# Side-chain changes in a minibinder against ADP-dependent (S)-NAD(P)H-hydrate dehydratase

This site on bacterial ADP-dependent (S)-NAD(P)H-hydrate dehydratase posed a problem of mixed chemistry. Built largely from loops, it presented charged, polar and aromatic groups that a helical binder had to cover while compensating for the water it displaced.

Target sequence: MVKKHISKIPLRKQDTHKGDFGHVFVLAGSTGMTGAAYLSAQAALLSGSGLVTCGIPESLNSIMEVKLTEVMTLPLPETKEATLALDGEKEIVDFSVKVDVVAMGPGLSKNRVTQKLVRSLLDKIDKPIVLDADGLNAIADDCRLVNRDAPTILTPHAGEMSRLTKKDINEIQQNREDIARDFAKRHKVIVVLKGYRTVVVNAKGAVYVNKTGNSGMSTAGVGDVLTGMISSFVGQGIDPYSAAVIGVYLHGLAGDIAAKEKGPFSLIARDILDKLPKAIQSVV

Starting binder sequence: DEEIEMLKAMIRALVAQIQQLRAEGPDIPANKDRIEELQNRAYYLADALIDKSGEDAKYVYSVLKGN

Modelled complex:
């Protein structure tokens, strides 16, 4: 089953150039949360994206330039709390015209101005969006905003899914496939309901239950890596459902490779990044 | 085995932290957010424990439900 999705990863030919493998635009980070922006952007690059640009609050740009060598940074207007500000909306929308996919949410904060920006961008960006973390928090009170003409992938963990559905987290965890499927149908989105056995569903009712990954992958930043990976495969021209399945499978596989070396209990998100090349190479 | 015992210990620690935050005030915004984060991690580890040990899923989830 997963093999048919993996076969969609584009081959690297001698006559290809960076544009052939897509441009990912990552909107992430705030003061204290530059790691989330780093993990998502670096994961997108390591997953085979031709170009990655990380949109970051202006005051954090020099920090991100030190953290990111091959990823371009785009300094954007910020609030007094160093979160993305509504003033940046036009610049973000204009830049998005040139990219293939937008990843939005990691480390953005719950700042109300930033949340208003997220909601406005969902309306105005005509590109595929992978919406995670604080991006999901920004729309929890009005999920109709994710029903867009362009493909939209949501990557909630159980708590985020609880807020999106208004269902108790215990009910979510006991009914993961059905709840994710109903949400995906209602809002015409792809849902990646994260967990030990991540569930991927599309609006047509297709369901994938992932079996890669281990007990060490519940730590901070692990989801930020996944967001970057899925965004990369979307940006490479893979259909959104297959991109989500591939991302989830390879993310877990990279974590399993890392856990084999150091055990699951000391596993951190950077260990997953370090094993992405080996995980991808093992299947292409 | 060692991983199964470590998973049980980690779950007990998460449950204890959730109980402490609820005793301090579950509706304090910082505590509410922290409880949710701890619950998400606890459910993740619970599923890993069930998979590796064959422990009864109903029992494992009942330990978490009380939080």
């Amino acid at each position: 089953m997963v093999k048919k999705h993996i076969s969609k990863i584009p081959l690297r030919k001698q006559d290809t150039h960076k544009g052939d493998f897509g441009h990912v635009f990552v909107l992430a980070g705030s003061t204290g949360m530059t790691g989330a922006a780093y993990l998502s952007a670096q994961a997108a690059l390591l997953s085979g994206s031709g170009l990655v640009t990380c949109g970051i609050p202006e005051s954090l740009n020099s920090i991100m330039e030190v953290k990111l060598t091959e990823v371009m940074t785009l300094p954007l207007p910020e609030t007094k709390e160093a979160t993305l500000a509504l003033d940046g909306e036009k610049e973000i929308v204009d830049f998005s015209v040139k990219v293939d996919v937008v990843a939005m949410g990691p480390g953005l904060s719950k700042n109300r101005v930033t949340q208003k920006l997220v909601r406005s961008l969902l309306d105005k960006i005509d590109k595929p969006i992978v919406l995670d973390a604080d991006g999901l928090n920004a729309i929890a009170d009005d999920c109709r905003l994710v029903n867009r003409d362009a493909p939209t992938i949501l990557t909630p963990h159980a708590g985020e899914m609880s807020r999106l559905t208004k269902k108790d987290i215990n009910e979510i965890q006991q009914n993961r496939e059905d709840i994710a499927r109903d949400f995906a149908k209602r809002h015409k989105v792809i849902v990646v309901l994260k967990g030990y056995r991540t569930v991927v569903v599309n609006a047509k009712g297709a369901v994938y239950v992932n079996k890669t990954g281990n007990s060490g992958m519940s730590t901070a930043g692990v989801g930020d890596v996944l967001t970057g990976m899925i965004s990369s495969f979307v940006g490479q021209g893979i259909d959104p459902y297959s991109a989500a399945v591939i991302g989830v499978y390879l993310h877990g596989l990279a974590g399993d490779i890392a856990a084999k070396e150091k055990g699951p209990f000391s596993l951190i998100a950077r260990d997953i990044l370090d094993k992405l090349p080996k995980a991808i190479q093992s299947v292409v | 085995d060692e991983e199964i015992e470590m998973l049980k210990a980690m779950i007990r620690a998460l449950v204890a932290q959730i109980q402490q935050l609820r005793a301090e005030g579950p509706d304090i915004p910082a505590n509410k957010d922290r409880i949710e984060e701890l619950q998400n991690r606890a459910y993740y580890l619970a599923d890993a424990l069930i998979d590796k040990s064959g422990e009864d899923a109903k029992y494992v989830y009942s330990v978490l439900k009380g939080n």

All structures and binding outcomes were predictions, with no affinity measurements behind them. Each trial altered the working design, meaning the best so far, and was compared with it. The binder had 67 residues, so all higher residue numbers belong to the target.

## Trial 1: L7A+E36W+Y44I+D51E

Initially, L7 grazed target S215, E36 met G159 and paired with R163, and D51 engaged Y196 and R197. Y44 lay against G195, Y196, S215, M217 and S218, hydrogen-bonding to the N214 backbone. The variant was predicted to bind far less strongly and was discarded. No reliable pose emerged to show which change was responsible.

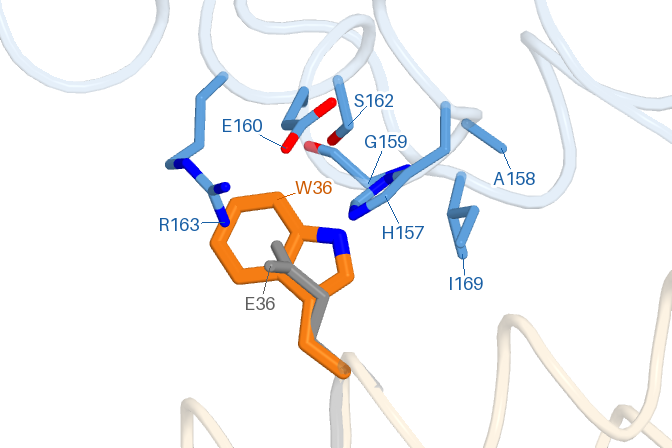
E36W, overlaid on the earlier pose near target H157, G159 and R163, with the old side chain gray, the new orange and target residues blue. Dashes in these pictures mark polar contacts in a single prediction; the text goes by what most predictions agree on, which may be fewer bonds.

## Trial 2: E36G+R41Q+Y44Q

E36 formed a salt bridge with R163, R41 brushed S218 and T219, and Y44 occupied the loops around Y196 and S215. Against the working design, the variant was predicted to bind more weakly and was dropped. The binder shifted: the G36 backbone bonded to Q173, Q41 met S218, and Q44 touched Y196, N214 and S215. Losing the ring and the salt bridge may have outweighed these contacts.

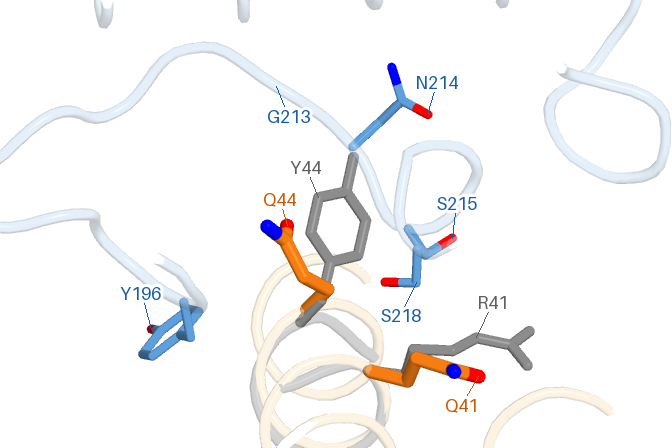
Y44Q+R41Q near target Y196, N214, S215 and S218, with the old binder overlaid on the new pose.

## Trial 3: L45S+D47G+A48K

L45 skimmed S215 and S218, D47 touched Y196, and A48 adjoined Y196 and S215. Together, the changes disfavored modelled binding and were rejected. K48 still reached Y196, but S45 and G47 contributed little, and binder E3 and M6 left F265. The long lysine may have displaced the binder, although its effect was not isolated.

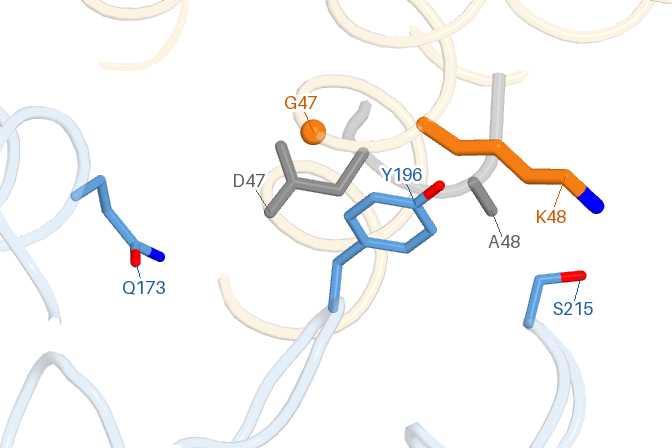
A48K+D47G near target Q173, Y196 and S215.

## Trial 4: E3F+M10F+Y43F+Y44H

E3 and M10 rested on F265, with E3 also bonded to S215. Y43 contacted I169 and Q173 and hydrogen-bonded to N170, beside the loop-bound Y44. Predicted binding was severely impaired, and the working design stood. No dependable pose was found, though altering both central tyrosines was a plausible cause.

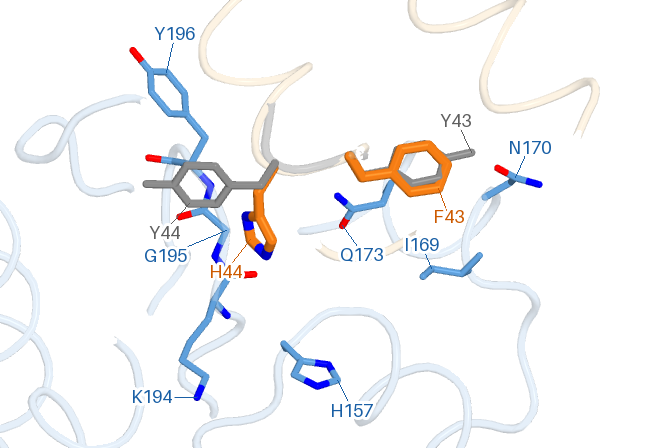
Y44H+Y43F, overlaid on the earlier pose near target I169, N170, Q173 and Y196.

## Trial 5: L7I+N40E+Y44W+G54S

L7 lightly touched S215, N40 met H157, Y44 sat among the target loops, and G54 had no lasting partner. The expected effect on affinity was strongly detrimental, so nothing was kept. The binder could not be placed with confidence, perhaps because tryptophan was too broad for the tyrosine site.

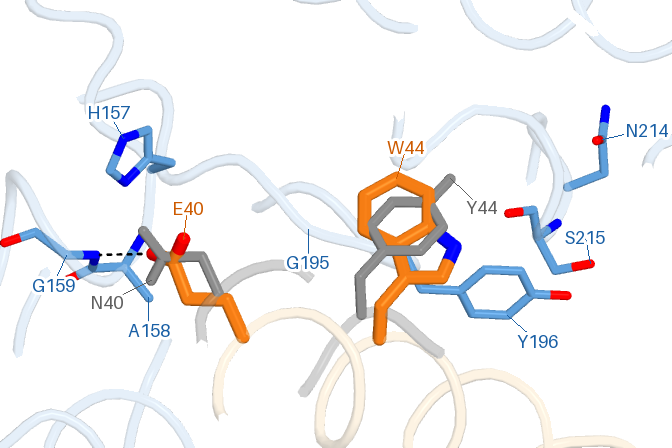
Y44W+N40E near target H157, G195, Y196 and S215.

## Trial 6: D33E+N40S+Y44F+L45M

Along helix 2, D33 paired with K110, N40 met H157, Y44 bonded to N214, and L45 grazed S215 and S218. The modelled grip neither tightened nor loosened appreciably, and the working design remained. E33 kept the salt bridge, while S40 and M45 made only glancing contacts. F44 reproduced the tyrosine's packing without its hydrogen bond, suggesting that the ring mattered more than the hydroxyl.

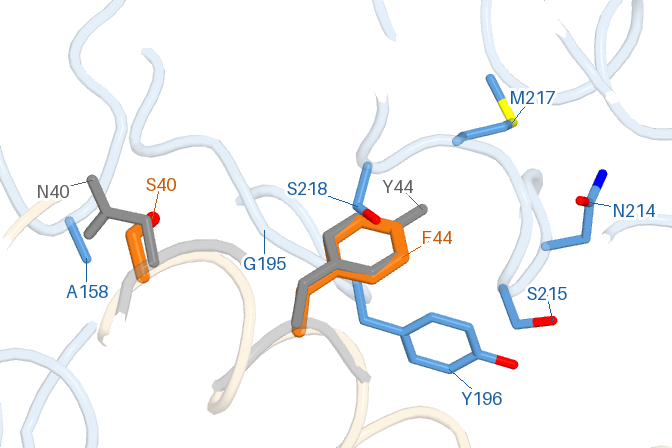
Y44F+N40S near target A158, Y196, N214, S215 and M217.

## Trial 7: L7A+Y44W+D51E

L7 bordered S215, Y44 spanned the loops from G195 to S218, and D51 held Y196 and R197. This variant was expected to bind much less strongly and was set aside. E51 preserved the aspartate's contacts, but W44 lost M217 and S218, A7 disengaged, and binder E3 and M6 left F265. A poor tryptophan fit or a loosened helix 1 seemed likelier causes than the longer acid.

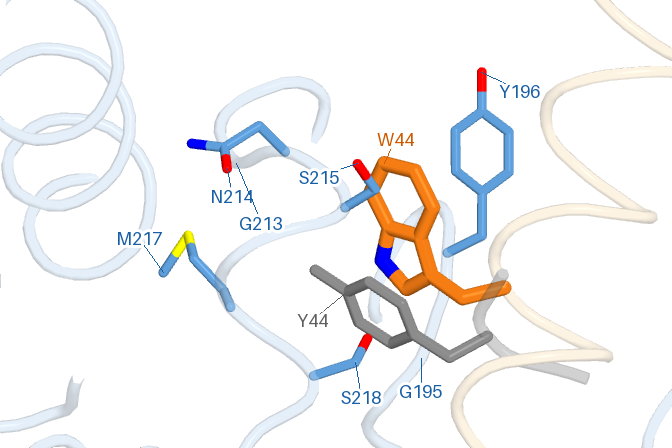
Y44W near target G195, Y196, S215, M217 and S218.

## Trial 8: E36D+R41Q+D47S

E36 contacted G159 and R163, R41 scarcely reached S218 and T219, and D47 leaned on Y196. Against the working design, the variant was predicted to bind more tightly, and all three changes were carried forward. D36 retained the R163 salt bridge, Q41 settled against S218, and S47 hydrogen-bonded to Q173. Binder L45 also gained S218 and Y61 gained N170, although some contacts lapsed, including the hydrogen bond from D51 to Y196. Shorter side chains may have let the helices seat more closely.

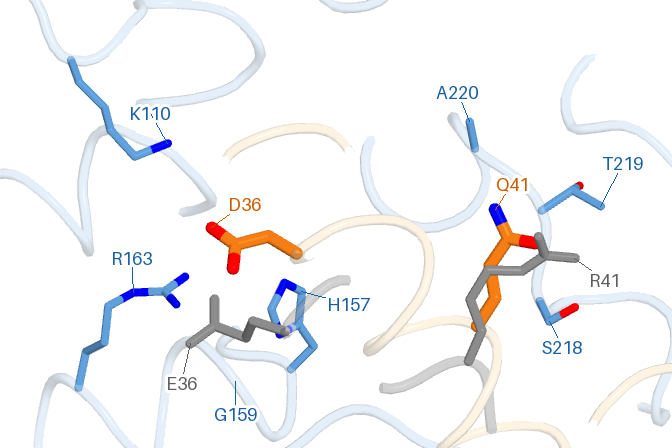
E36D+R41Q near target K110, R163, S218 and T219.

## Trial 9: D33Y+K52L+Y61F

D33 paired with K110, and K52 brushed Y196. On helix 3, Y61 lay against N170, Q173 and Q174, with a backbone hydrogen bond to N170. The changes strongly disfavored predicted binding and were not retained. Y33 rested on K110 and R163, F61 lost steady contact, and binder Q41 and L45 left S218. Removing the charge pair or the tyrosine hydroxyl may have unseated the binder, despite new contacts elsewhere.

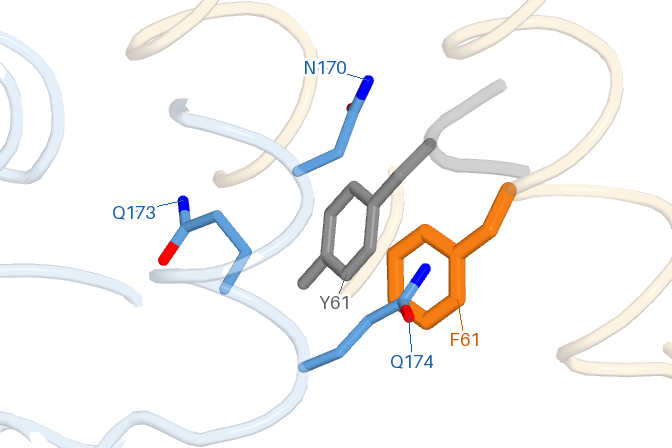
Y61F near target N170, Q173 and Q174.

## Trial 10: Y43F+Y44A+K58R

Y43 hydrogen-bonded to N170, Y44 filled its loop site, and K58 touched Q174. Computed binding was greatly impaired, and the variant was discarded. It had no trustworthy pose. Alanine presumably left the ring's space empty, though the other changes may have contributed.

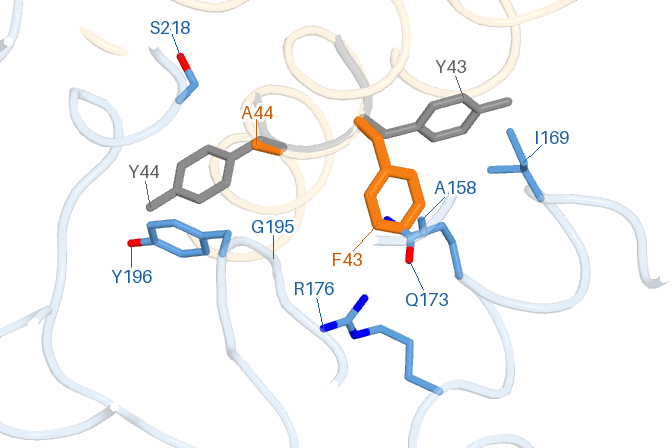
Y44A+Y43F, overlaid on the earlier pose near target I169, Q173, Y196 and S218.

## Trial 11: D27E+A48V+D51E+K65Q

Loop residue D27 had no stable partner, A48 touched Y196, D51 met Y196 and R197, and K65 grazed D168 and N170. The expected effect on affinity was beneficial, and this became the working design. V48 added S215, E51 restored the Y196 hydrogen bond, and Q65 bonded to D168 and N170. E27 remained free, while binder S47 exchanged Q173 for Y196. Fuller packing and better hydrogen-bond reach may together have helped.

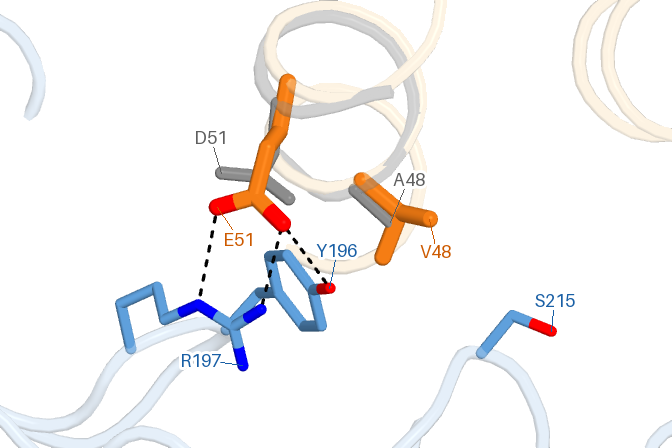
D51E+A48V near target Y196, R197 and S215.

## Trial 12: D33E+D36Y+Q41N

D33 paired with K110, D36 now only skirted K110 and R163, and Q41 rested on S218. The modelled grip loosened sharply, and the changes were rejected. E33 kept its salt bridge, while Y36 covered H157, G159 and R163 and bonded to the E160 backbone. However, N41 hardly reached S218, and helix 3 lost contacts with N170 and Q174. The bulky tyrosine may have gained local contact at the expense of overall fit.

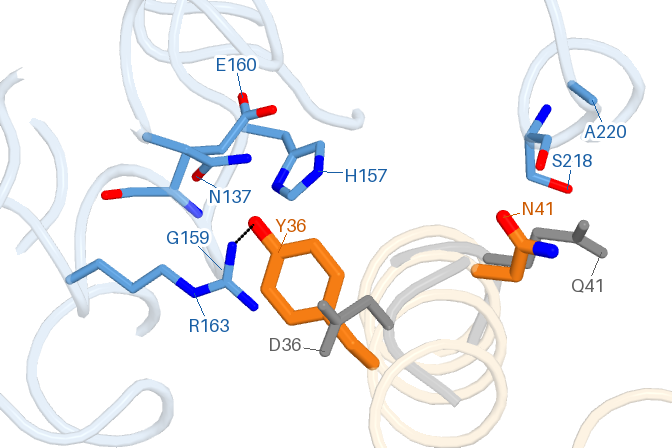
D36Y+Q41N near target H157, G159, E160, R163 and S218.

## Trial 13: N40D+S62Q+L64V

N40 lay against H157, S62 brushed N170, and L64 made no persistent contact. The variant was predicted to bind more strongly and replaced the working design. Its contacts were essentially unchanged and did not explain the gain.

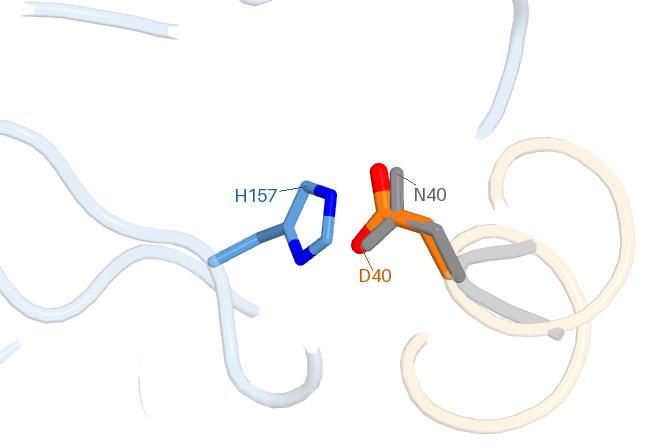
N40D beside target H157.

## Trial 14: D40N+S47D+V48A+Q65K

These changes restored starting residues where D40 met H157, S47 met Y196, V48 touched Y196 and S215, and Q65 bonded to D168 and N170. The variant and the working design were predicted to bind about equally, so the latter stayed. N40 and A48 kept the same partners, D47 added a hydrogen bond to Q173, and K65 formed a salt bridge with D168. Either these positions were tolerant, with earlier gains arising from other changes, or opposing effects cancelled.

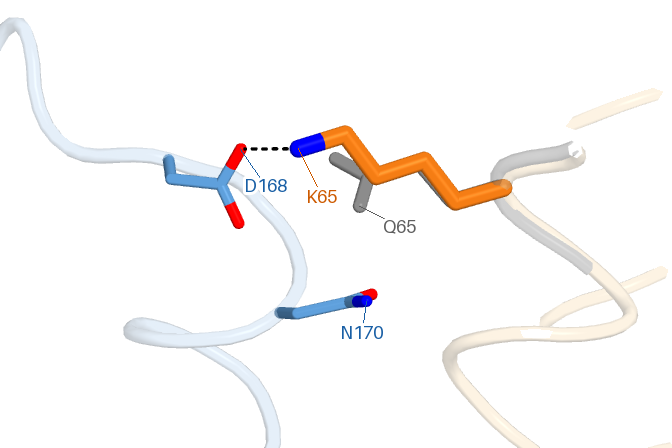
Q65K near target D168 and N170.

## Trial 15: Y43S+Y44V+S47W

Y43 contacted I169, N170 and Q173, Y44 occupied the neighboring loops, and S47 touched Y196. The combination heavily disfavored modelled binding and was dropped. No credible pose remained, plausibly because two central rings were removed and bulk was added beside Y196.

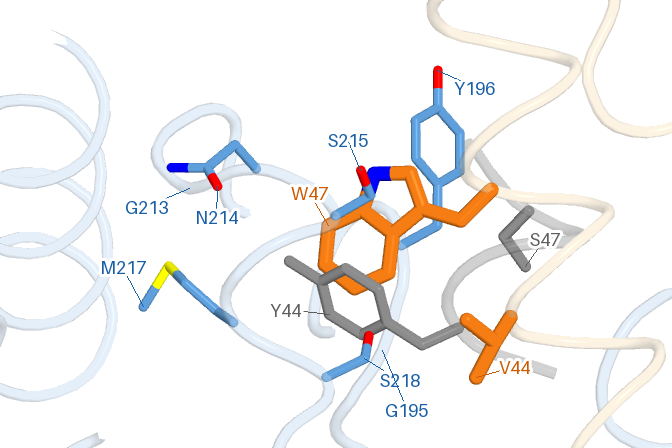
Y44V+S47W near target G195, Y196, S215 and M217.

## Trial 16: M6Q+L45I+E51R+Y61A

M6 rested on F265, L45 on S215 and S218, and Y61 on N170, Q173 and Q174, while E51 engaged Y196 and R197. Predicted binding was severely impaired, leaving the working design in place. The pose was uncertain, but repulsion between binder R51 and target R197 and removal of the Y61 ring were reasonable suspects.

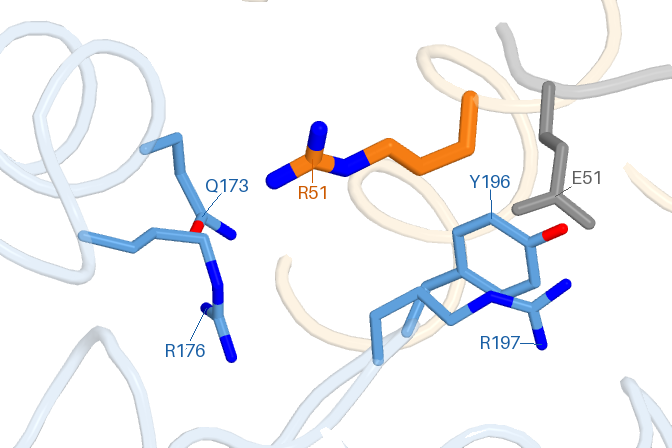
E51R near target Q173, R176, Y196 and R197.

## Final design: D27E+E36D+N40D+R41Q+D47S+A48V+D51E+S62Q+L64V+K65Q

The best design combined the changes from trials 8, 11 and 13. It had a confidently modelled interface and was predicted to bind far better than the starting binder.

Final sequence: DEEIEMLKAMIRALVAQIQQLRAEGPEIPANKDRIDELQDQAYYLASVLIEKSGEDAKYVYQVVQGN

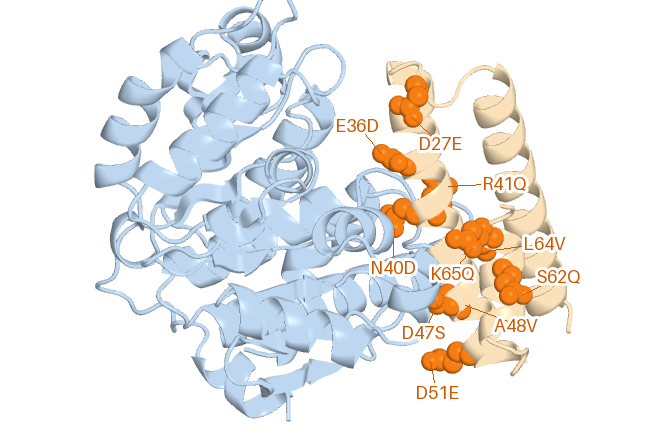
The whole final complex, with the target pale blue, the binder pale orange and side chains differing from the start as orange spheres.

The predictions favored an interface centered on binder helix 2, with a six-membered aromatic ring at position 44 against target G195, Y196, S215, M217 and S218. Tyrosine or phenylalanine served, whereas every other replacement tried accompanied a loss, always alongside other changes. Binder Y43 and Y61 covered the target helix around N170 and Q173, and M6 supplied nonpolar contact with F265.

Around this center, the models favored acids at binder positions 33, 36 and 51, facing K110, R163 and R197, with glutamine at 41 and leucine at 45 against S218. Positions 40 and 47 accepted compact polar or acidic residues, 48 alanine or valine, and 65 glutamine or lysine. Although no change was tested alone, the predictions argued against bulky aromatics at 33, 36 or 47, positive charge at 48 or 51, and replacing Y43 or Y61.